The target is a DUF551 domain-containing protein from Acinetobacter: MSEWISVKDQLPDDGEKVLVFILDTIACAEKDKVFGFIDVLTGEALRSDLITHWRPQVEPPKPKNLIDSFIADGGFDKAINEVK

The starting antibody Fv, numbered sequentially along each chain, is: VH: QVQLQQSDAELVKPGASVKISCKASGYTFTNHNIHWAKQKPEQGLEWIGYINPRDGQTKYNEKFKGKATLTADKSSSTAYMQLNSLTSEDSAVYFCKRFPEDHWGQGTTLTVSS VL: DIQMTQSPASLSVSVGETVTITCRASENVYNELAWYQQKQGKSPQLLVYAASNLGDGVPSRFSGSGSGTQYSLKINSLQSEDFGSYYCQHFVSLPWTFGGGTRLEIK

Computed backbone of the complex, before any changes:
């Protein structure tokens, strides 16, 4: 799980989206066969010599949380009442 | 399957503008920069610049600043390159390419003729 | 900008011969260099990346070599399907310039 992996020990599979530790900060990157790590936001190749560690990407926010919040706020009940 | 489908060949007069399209399919359009290149028959390839479809950020080869304008439309998954103030020197085949993988559009031939 | 000087500009050779195409960069490109093949009327296709690694599906008769400012693409035992144009490109800094190209014609 959650432990940072040194790039000297192991690299992620090509195409895998990961978090990388670079210049005292964290970036989301995709492993590329040719260019190493591609910054997901900028679409640019990151300098491989500045990356020391990586780890699997964390799960994004779940849509159910938005649906659960909508239900908790009475969204379904409001819709039924407005039909009447 | 990743595909980049470019617009049809254009024949235009000097001084006009043209907008070449590059429609992406087979992947999430906002996840990859789109690069553009120019190829004249006897001069080979020149890199023009790229656009990040996520936020519209662009970078240009200085040679093409003022000549080319790159835009992207998320809703249609289409990147565009507009070329202004056309001269015969702009007659070329123009390619779009998805970065970093080797996926190219088929090319759009532009002919600028009086 | 990094200039890429590619030679020769054109070459006529026979099937079975060995061909070497070179690219010279105006400054170090640190093996961040690719070679492309382009058939007439088609888009370029990757042959070699990172100076010496073959792209997927590329025949082993192709090889890339070099370092610093000097890089080469070698084609052993040329086949009829190898005619076309060849380009190098660096990826060190923007702009990512191409070499001037080499047109390979089969005698």
């Amino acid at each position: 799980m959650s432990e940072w992996i040194s790039v000297k020990d192991q690299l992620p599979d090509d195409g895998e989206k990961v978090l990388v530790f670079i210049l005292d900060t964290i970036a989301c990157a995709e492993k590329d066969k040719v260019f190493g790590f591609i910054d997901v936001l900028t679409g640019e190749a990151l300098r491989s010599d500045l990356i020391t560690h990586w780890r699997p990407q964390v799960e994004p926010p779940k849509p159910k949380n938005l649906i659960d919040s909508f239900i908790a706020d009475g969204g379904f009940d409001k819709a039924i009442n407005e039909v009447k | 399957q990743v595909q980049l489908q470019q617009s049809d060949a254009e024949l235009v007069k000097p001084g006009a503008s043209v907008k070449i399209s590059c429609k992406a399919s087979g992947y999430t359009f906002t996840n990859h920069n789109i690069h553009w290149a120019k190829q004249k028959p006897e001069q080979g390839l020149e890199w023009i610049g790229y656009i990040n479809p996520r936020d519209g950020q662009t970078k240009y080869n200085e040679k093409f600043k003022g000549k080319a304008t790159l835009t992207a439309d998320k809703s249609s998954s289409t990147a565009y390159m507009q070329l202004n103030s056309l001269t015969s020197e702009d007659s070329a085949v123009y390619f779009c390419k998805r970065f970093p993988e080797d996926h190219w559009g088929q090319g759009t031939t532009l002919t600028v003729s009086s | 900008d990094i200039q890429m000087t590619q030679s020769p500009a054109s070459l006529s050779v026979s099937v079975g011969e060995t061909v070497t195409i070179t690219c010279r960069a105006s400054e170090n490109v640190y093996n961040e260099l690719a070679w492309y093949q382009q058939k007439q009327g088609k888009s370029p296709q990757l042959l070699v990346y990172a100076a010496s690694n073959l792209g997927d599906g590329v025949p082993s008769r192709f090889s890339g070599s070099g370092s610093g400012t000097q890089y080469s693409l070698k084609i052993n035992s040329l086949q009829s399907e190898d005619f076309g144009s060849y380009y190098c490109q660096h990826f060190v800094s923007l702009p990512w310039t191409f070499g001037g190209g080499t047109r390979l014609e089969i005698k």

All structures here are modelled, so every binding effect is a prediction rather than a measurement.

What does heavy-chain F99W, in CDR-H3, do to the starting design, our first reference?

Prediction: The variant scores far below the reference. Heavy-chain Phe99 rests against target Phe35, Ile38, Gly43 and Glu44, a partly hydrophobic patch well suited to a phenyl ring. With tryptophan, no reliable binding arrangement emerges. The larger double ring may fit this patch poorly, and Phe99 stays.

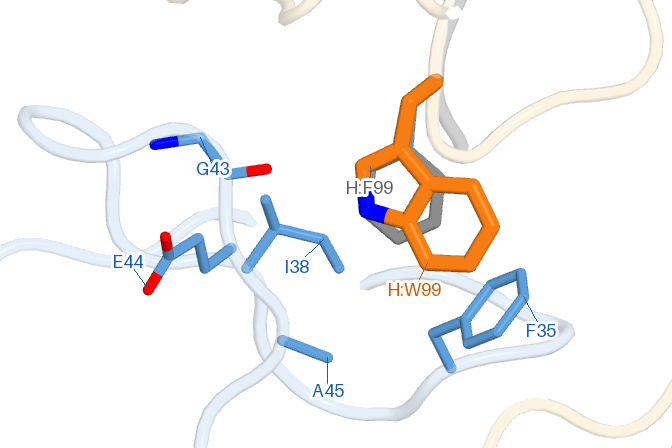
Heavy-chain F99W near target Phe35 and Ile38, with the old side chain gray, the new one orange and target residues blue. Only one of the repeated predictions is pictured each time, with dashes for its possible hydrogen bonds; some don't hold up in repeat predictions, and the text doesn't count them.

How does heavy-chain N31Y + F99L fare, pairing a CDR-H1 replacement with a smaller side chain at position 99?

Prediction: It is predicted to bind far more weakly. Heavy-chain Asn31 only grazes target Lys17 in the reference, whereas Phe99 is closely engaged. The variant cannot be placed with confidence. Leucine is hydrophobic but lacks a flat aromatic face, which may matter, although the accompanying tyrosine could also be responsible.

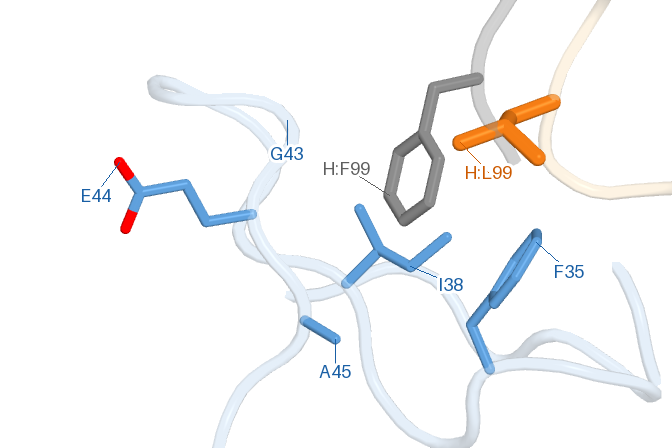
Heavy-chain F99L beside target Phe35, Ile38 and Glu44.

What if heavy-chain F99W + light-chain Y49T are made together?

Prediction: This pair comes out far behind, with no dependable model of the complex. Light-chain Tyr49, a framework residue, lies against target Lys33 and Val34, and threonine has much less reach. Since F99W alone causes a large drop, however, the result says little about Y49T.

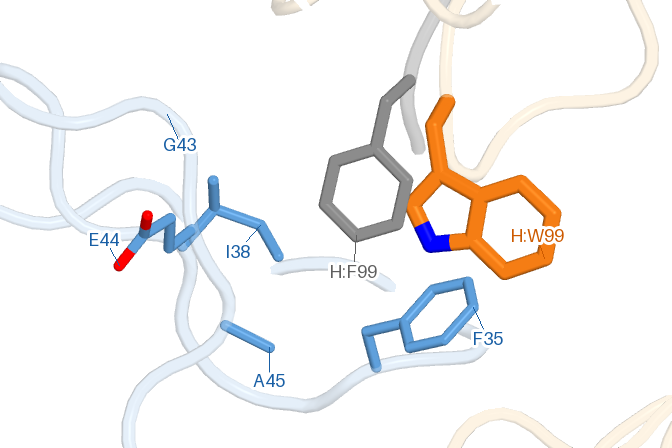
Heavy-chain F99W with target Phe35, Ile38 and Ala45.

What follows from light-chain E32Q + F91Y, in CDR-L1 and CDR-L3?

Prediction: The variant comes out ahead and becomes the reference. Light-chain Glu32 has no lasting contact, but Gln32 leans on target Arg47 and hydrogen-bonds to the backbone of target Ser48. Light-chain Tyr91 meets target Phe35 as phenylalanine does. Light-chain Tyr30 also joins in, hydrogen-bonding to target Arg47 and touching both it and Asp49, while heavy-chain Phe99 loses contact with target Gly43. Removing a negative charge near target Asp49 may let CDR-L1 settle closer, but neither replacement is tested alone.

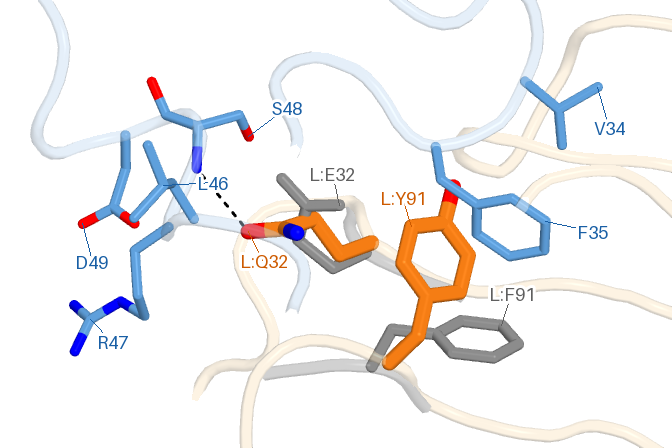
Light-chain E32Q + F91Y among target Phe35, Arg47, Ser48 and Asp49.

What happens when heavy-chain Y50K + K59Y exchanges two CDR-H2 side chains?

Prediction: Predicted affinity is lower, so the exchange is dropped. In the reference, both heavy-chain residues hold target Glu44, Tyr50 by a hydrogen bond and Lys59 by a salt bridge. The new Lys50 takes over the salt bridge and bonds to the backbone of target Thr42, but Tyr59 finds no stable partner. Light-chain Tyr30 also loses its hydrogen bond to target Arg47. The original pair seems to serve Glu44 better than a relocated lysine does.

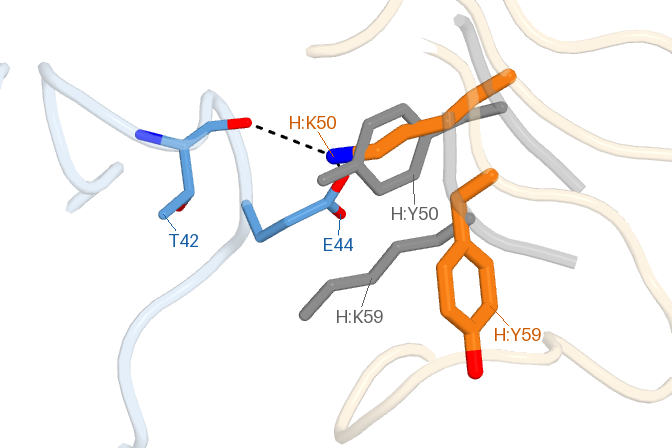
Heavy-chain Y50K + K59Y next to target Thr42 and Glu44.

How about heavy-chain Y50W, which keeps that position aromatic?

Prediction: It scores below the reference. Tryptophan touches target Thr42 but gives up tyrosine's hydrogen bond and packing with target Glu44. Light-chain Tyr30 and Val92 lose interactions with target Arg47 as well. An aromatic ring alone appears insufficient here, probably because tyrosine's hydroxyl is well placed to meet the carboxylate.

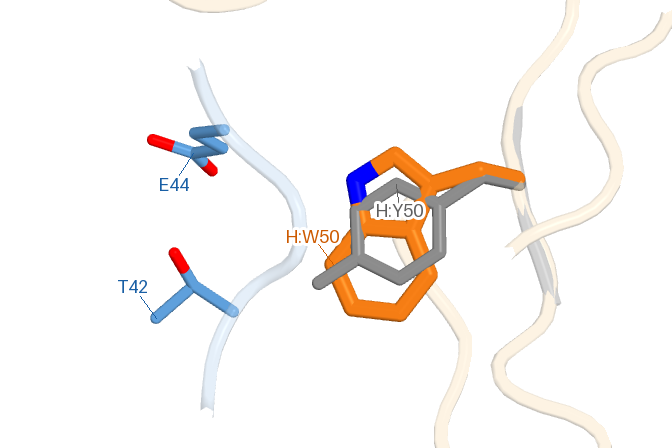
Heavy-chain Y50W alongside target Thr42 and Glu44.

What is the effect of reversing a CDR-H3 charge with heavy-chain E101K?

Prediction: The variant is predicted to bind far more tightly and is the new reference. Heavy-chain Glu101 sits close to target Asp32, setting two negative charges side by side. Lys101 instead forms salt bridges with target Asp14 and Asp32. Turning repulsion into attraction is the likely reason for the gain, which comes despite a lost contact between light-chain Leu46 and target Val34.

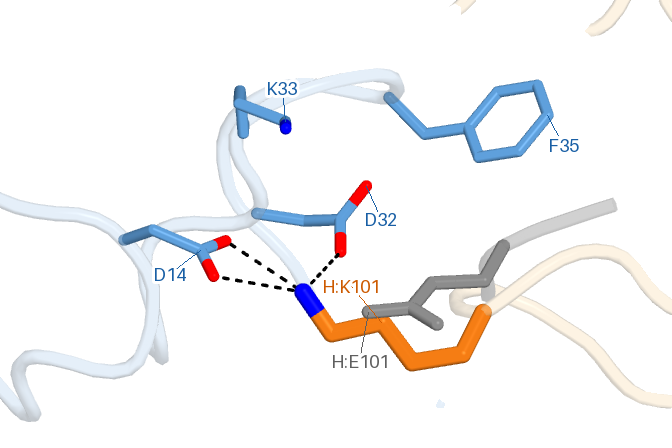
Heavy-chain E101K with target Asp14, Asp32, Lys33 and Phe35.

Where does light-chain Y49I + V92S, in the framework and CDR-L3, leave the design?

Prediction: It falls far behind the reference. Before the change, light-chain Tyr49 touches target Val34 and Val92 lies along target Arg47; afterward, the antibody's placement is uncertain. Small, polar serine may offer too little surface for the arginine's carbon chain, or branched isoleucine may sit awkwardly at position 49. The pair cannot distinguish these possibilities.

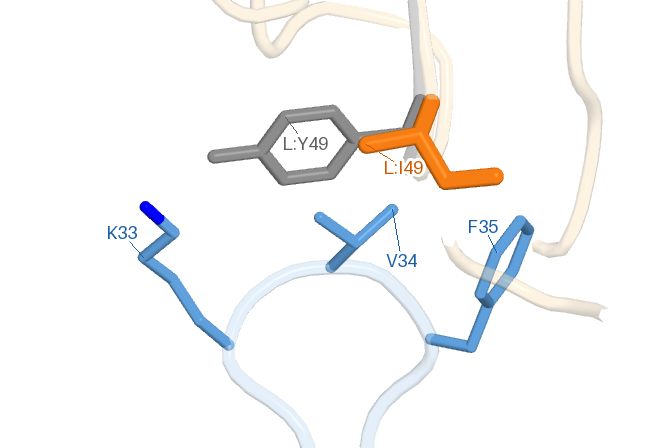
Light-chain Y49I near target Lys33, Val34 and Phe35.

What comes of removing a CDR-H2 charge with heavy-chain D55T?

Prediction: Predicted affinity is essentially unchanged, and Asp55 is retained. Neither aspartate nor threonine makes a persistent target contact here. The contrast with E101K suggests that a charge matters through its immediate neighbours more than through its effect on the antibody's net charge.

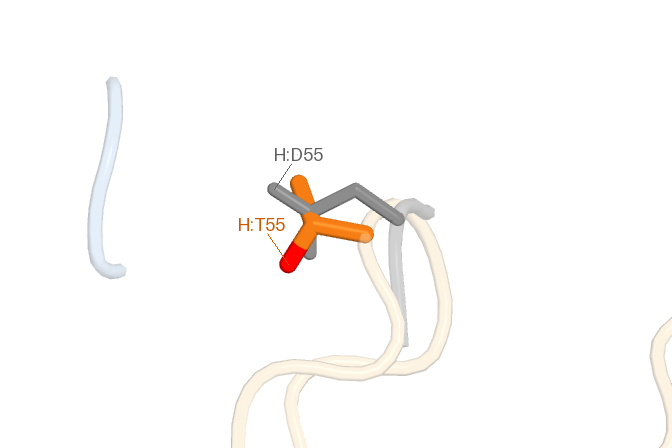
Heavy-chain D55T, with no target residue near enough to show.

How does heavy-chain K101E + light-chain V92I compare with the reference?

Prediction: It comes out behind. Restoring heavy-chain Glu101 removes the salt bridges to target Asp14 and Asp32 and brings like charges together again. Light-chain Ile92 still meets target Arg47, although light-chain Tyr30 lets go of that residue. Some contacts appear elsewhere, including a hydrogen bond from light-chain Gln32 to target Asp49. Given the result for E101K alone, the charge reversal probably drives the loss, leaving isoleucine's own effect unresolved.

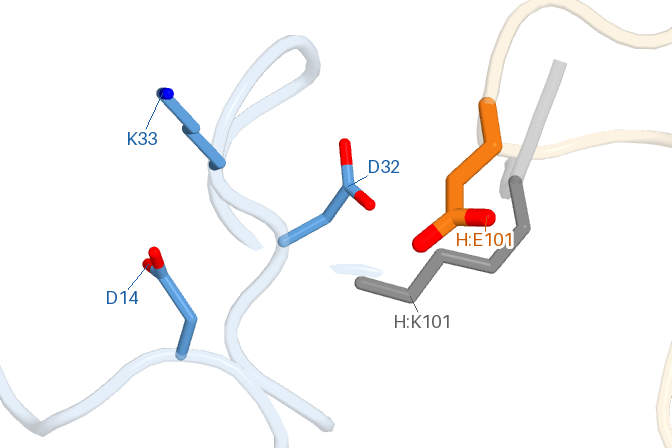
Heavy-chain K101E beside target Asp14, Asp32 and Lys33.

What about heavy-chain Y50H + light-chain Q32N, two replacements with smaller polar side chains?

Prediction: The variant scores far below the reference. Heavy-chain Tyr50 hydrogen-bonds to target Glu44, while light-chain Gln32 now bonds to the backbone of target Leu46 and Ser48. Histidine and asparagine can also form hydrogen bonds, but may be too short to reach these partners. No trustworthy bound structure is available to check this or to apportion the loss.

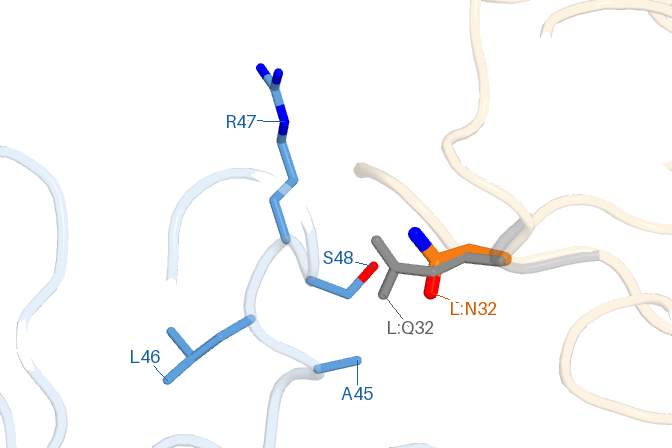
Light-chain Q32N by target Leu46, Arg47 and Ser48.

What does heavy-chain K59R + D102G do in CDR-H2 and CDR-H3?

Prediction: Predicted affinity is much lower. In the reference, heavy-chain Lys59 pairs with target Glu44, and heavy-chain Asp102 rests on target Phe35. Arginine preserves the charge but changes its geometry, while glycine removes a side chain and may loosen the loop. Either could explain why the variant finds no well-defined position on the target.

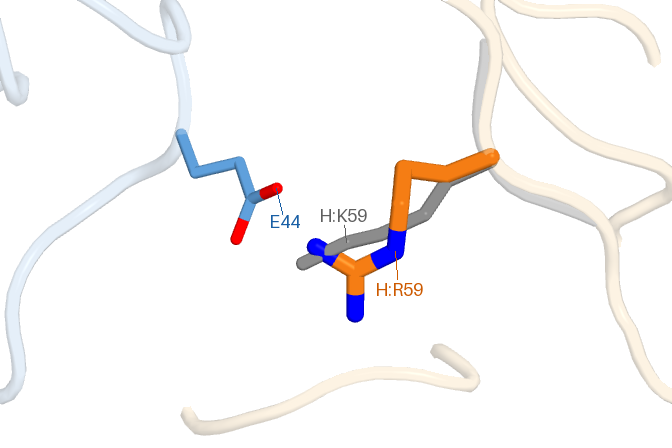
Heavy-chain K59R shown with target Glu44.

How does the design respond to heavy-chain F99M + light-chain Q32W?

Prediction: It is predicted to bind far more weakly, and its contacts cannot be read reliably. Flexible methionine replaces the ring that now covers target Phe35, Ile38 and Ala45. Bulky tryptophan replaces the amide that bonds to the target backbone at Leu46 and Ser48. Both are plausible liabilities, though their separate costs are unknown.

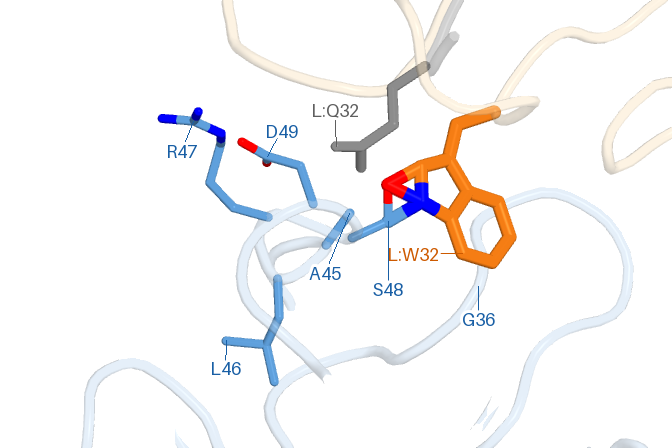
Light-chain Q32W amid target Leu46, Arg47, Ser48 and Asp49.

What if heavy-chain N52L + Q57L makes CDR-H2 more hydrophobic?

Prediction: The variant scores about level with the reference and is not carried forward. Heavy-chain Asn52 hydrogen-bonds to the backbone of target Leu41, and heavy-chain Gln57 only brushes Leu41 and Thr42. Both leucines settle against target Thr42, while heavy-chain Arg54 takes over the bond to Leu41. Heavy-chain Asn33 and Tyr50 add bonds to the target backbone too, so the rearrangement may offset what is lost.

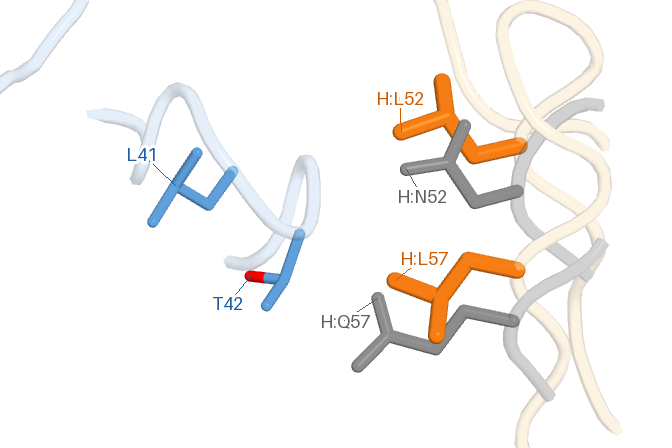
Heavy-chain N52L + Q57L next to target Leu41 and Thr42.

What happens with the single framework replacement light-chain Y49S?

Prediction: It comes out roughly even, so Tyr49 stays. Serine keeps the contact with target Val34, hydrogen-bonds to its backbone and touches target Phe35. Light-chain Asn53 gains a bond to the backbone of target Lys33, but light-chain Tyr30 and Gln32 lose interactions with target Arg47. These shifts may cancel. The ring appears dispensable, so its removal alone is unlikely to explain the result for Y49I + V92S.

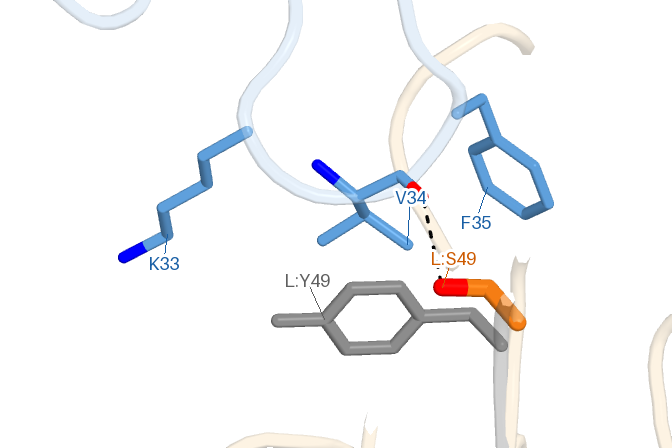
Light-chain Y49S with target Lys33, Val34 and Phe35.

The best design overall carries heavy-chain E101K + light-chain E32Q + F91Y. It comes out far ahead of the start in the prediction, with moderate confidence in its modelled interface.

Its sequence is: VH: QVQLQQSDAELVKPGASVKISCKASGYTFTNHNIHWAKQKPEQGLEWIGYINPRDGQTKYNEKFKGKATLTADKSSSTAYMQLNSLTSEDSAVYFCKRFPKDHWGQGTTLTVSS VL: DIQMTQSPASLSVSVGETVTITCRASENVYNQLAWYQQKQGKSPQLLVYAASNLGDGVPSRFSGSGSGTQYSLKINSLQSEDFGSYYCQHYVSLPWTFGGGTRLEIK

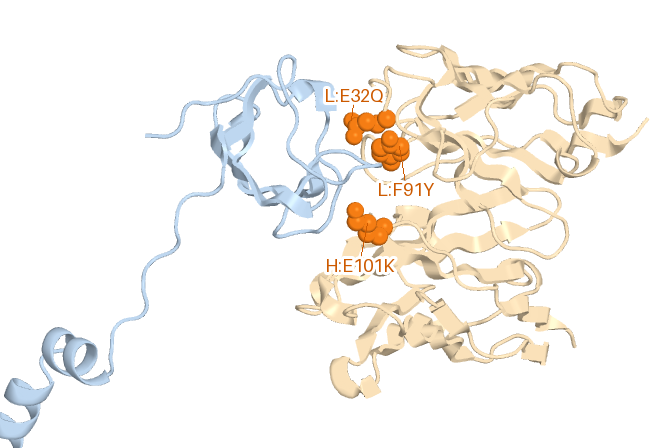
The whole final complex, with the target pale blue, the antibody pale orange and side chains that differ from the start as orange spheres.

Against this target, the predictions most clearly favor a positive side chain, lysine, at heavy-chain position 101, facing target Asp14 and Asp32. They also favor keeping heavy-chain Phe99 on the hydrophobic patch of target Phe35, Ile38 and Ala45. Every variant that replaces it falls far behind, although only tryptophan is tested alone. Target Glu44 is best served by a hydroxyl-bearing ring at heavy-chain Tyr50 together with the charge of heavy-chain Lys59.

Light-chain Gln32 and Tyr91 are favored as a pair, placing a neutral amide against the target backbone at Leu46 and Ser48 and an aromatic ring on target Phe35, while light-chain Tyr30 and Val92 cover target Arg47. Heavy-chain positions 52, 55 and 57 accept the replacements tried without gain, and light-chain position 49 accepts serine. The predictions argue against an acid at heavy-chain position 101, extra bulk at heavy-chain positions 50 and 99, and combinations that change the reach of the polar side chains holding target Glu44 and the nearby backbone.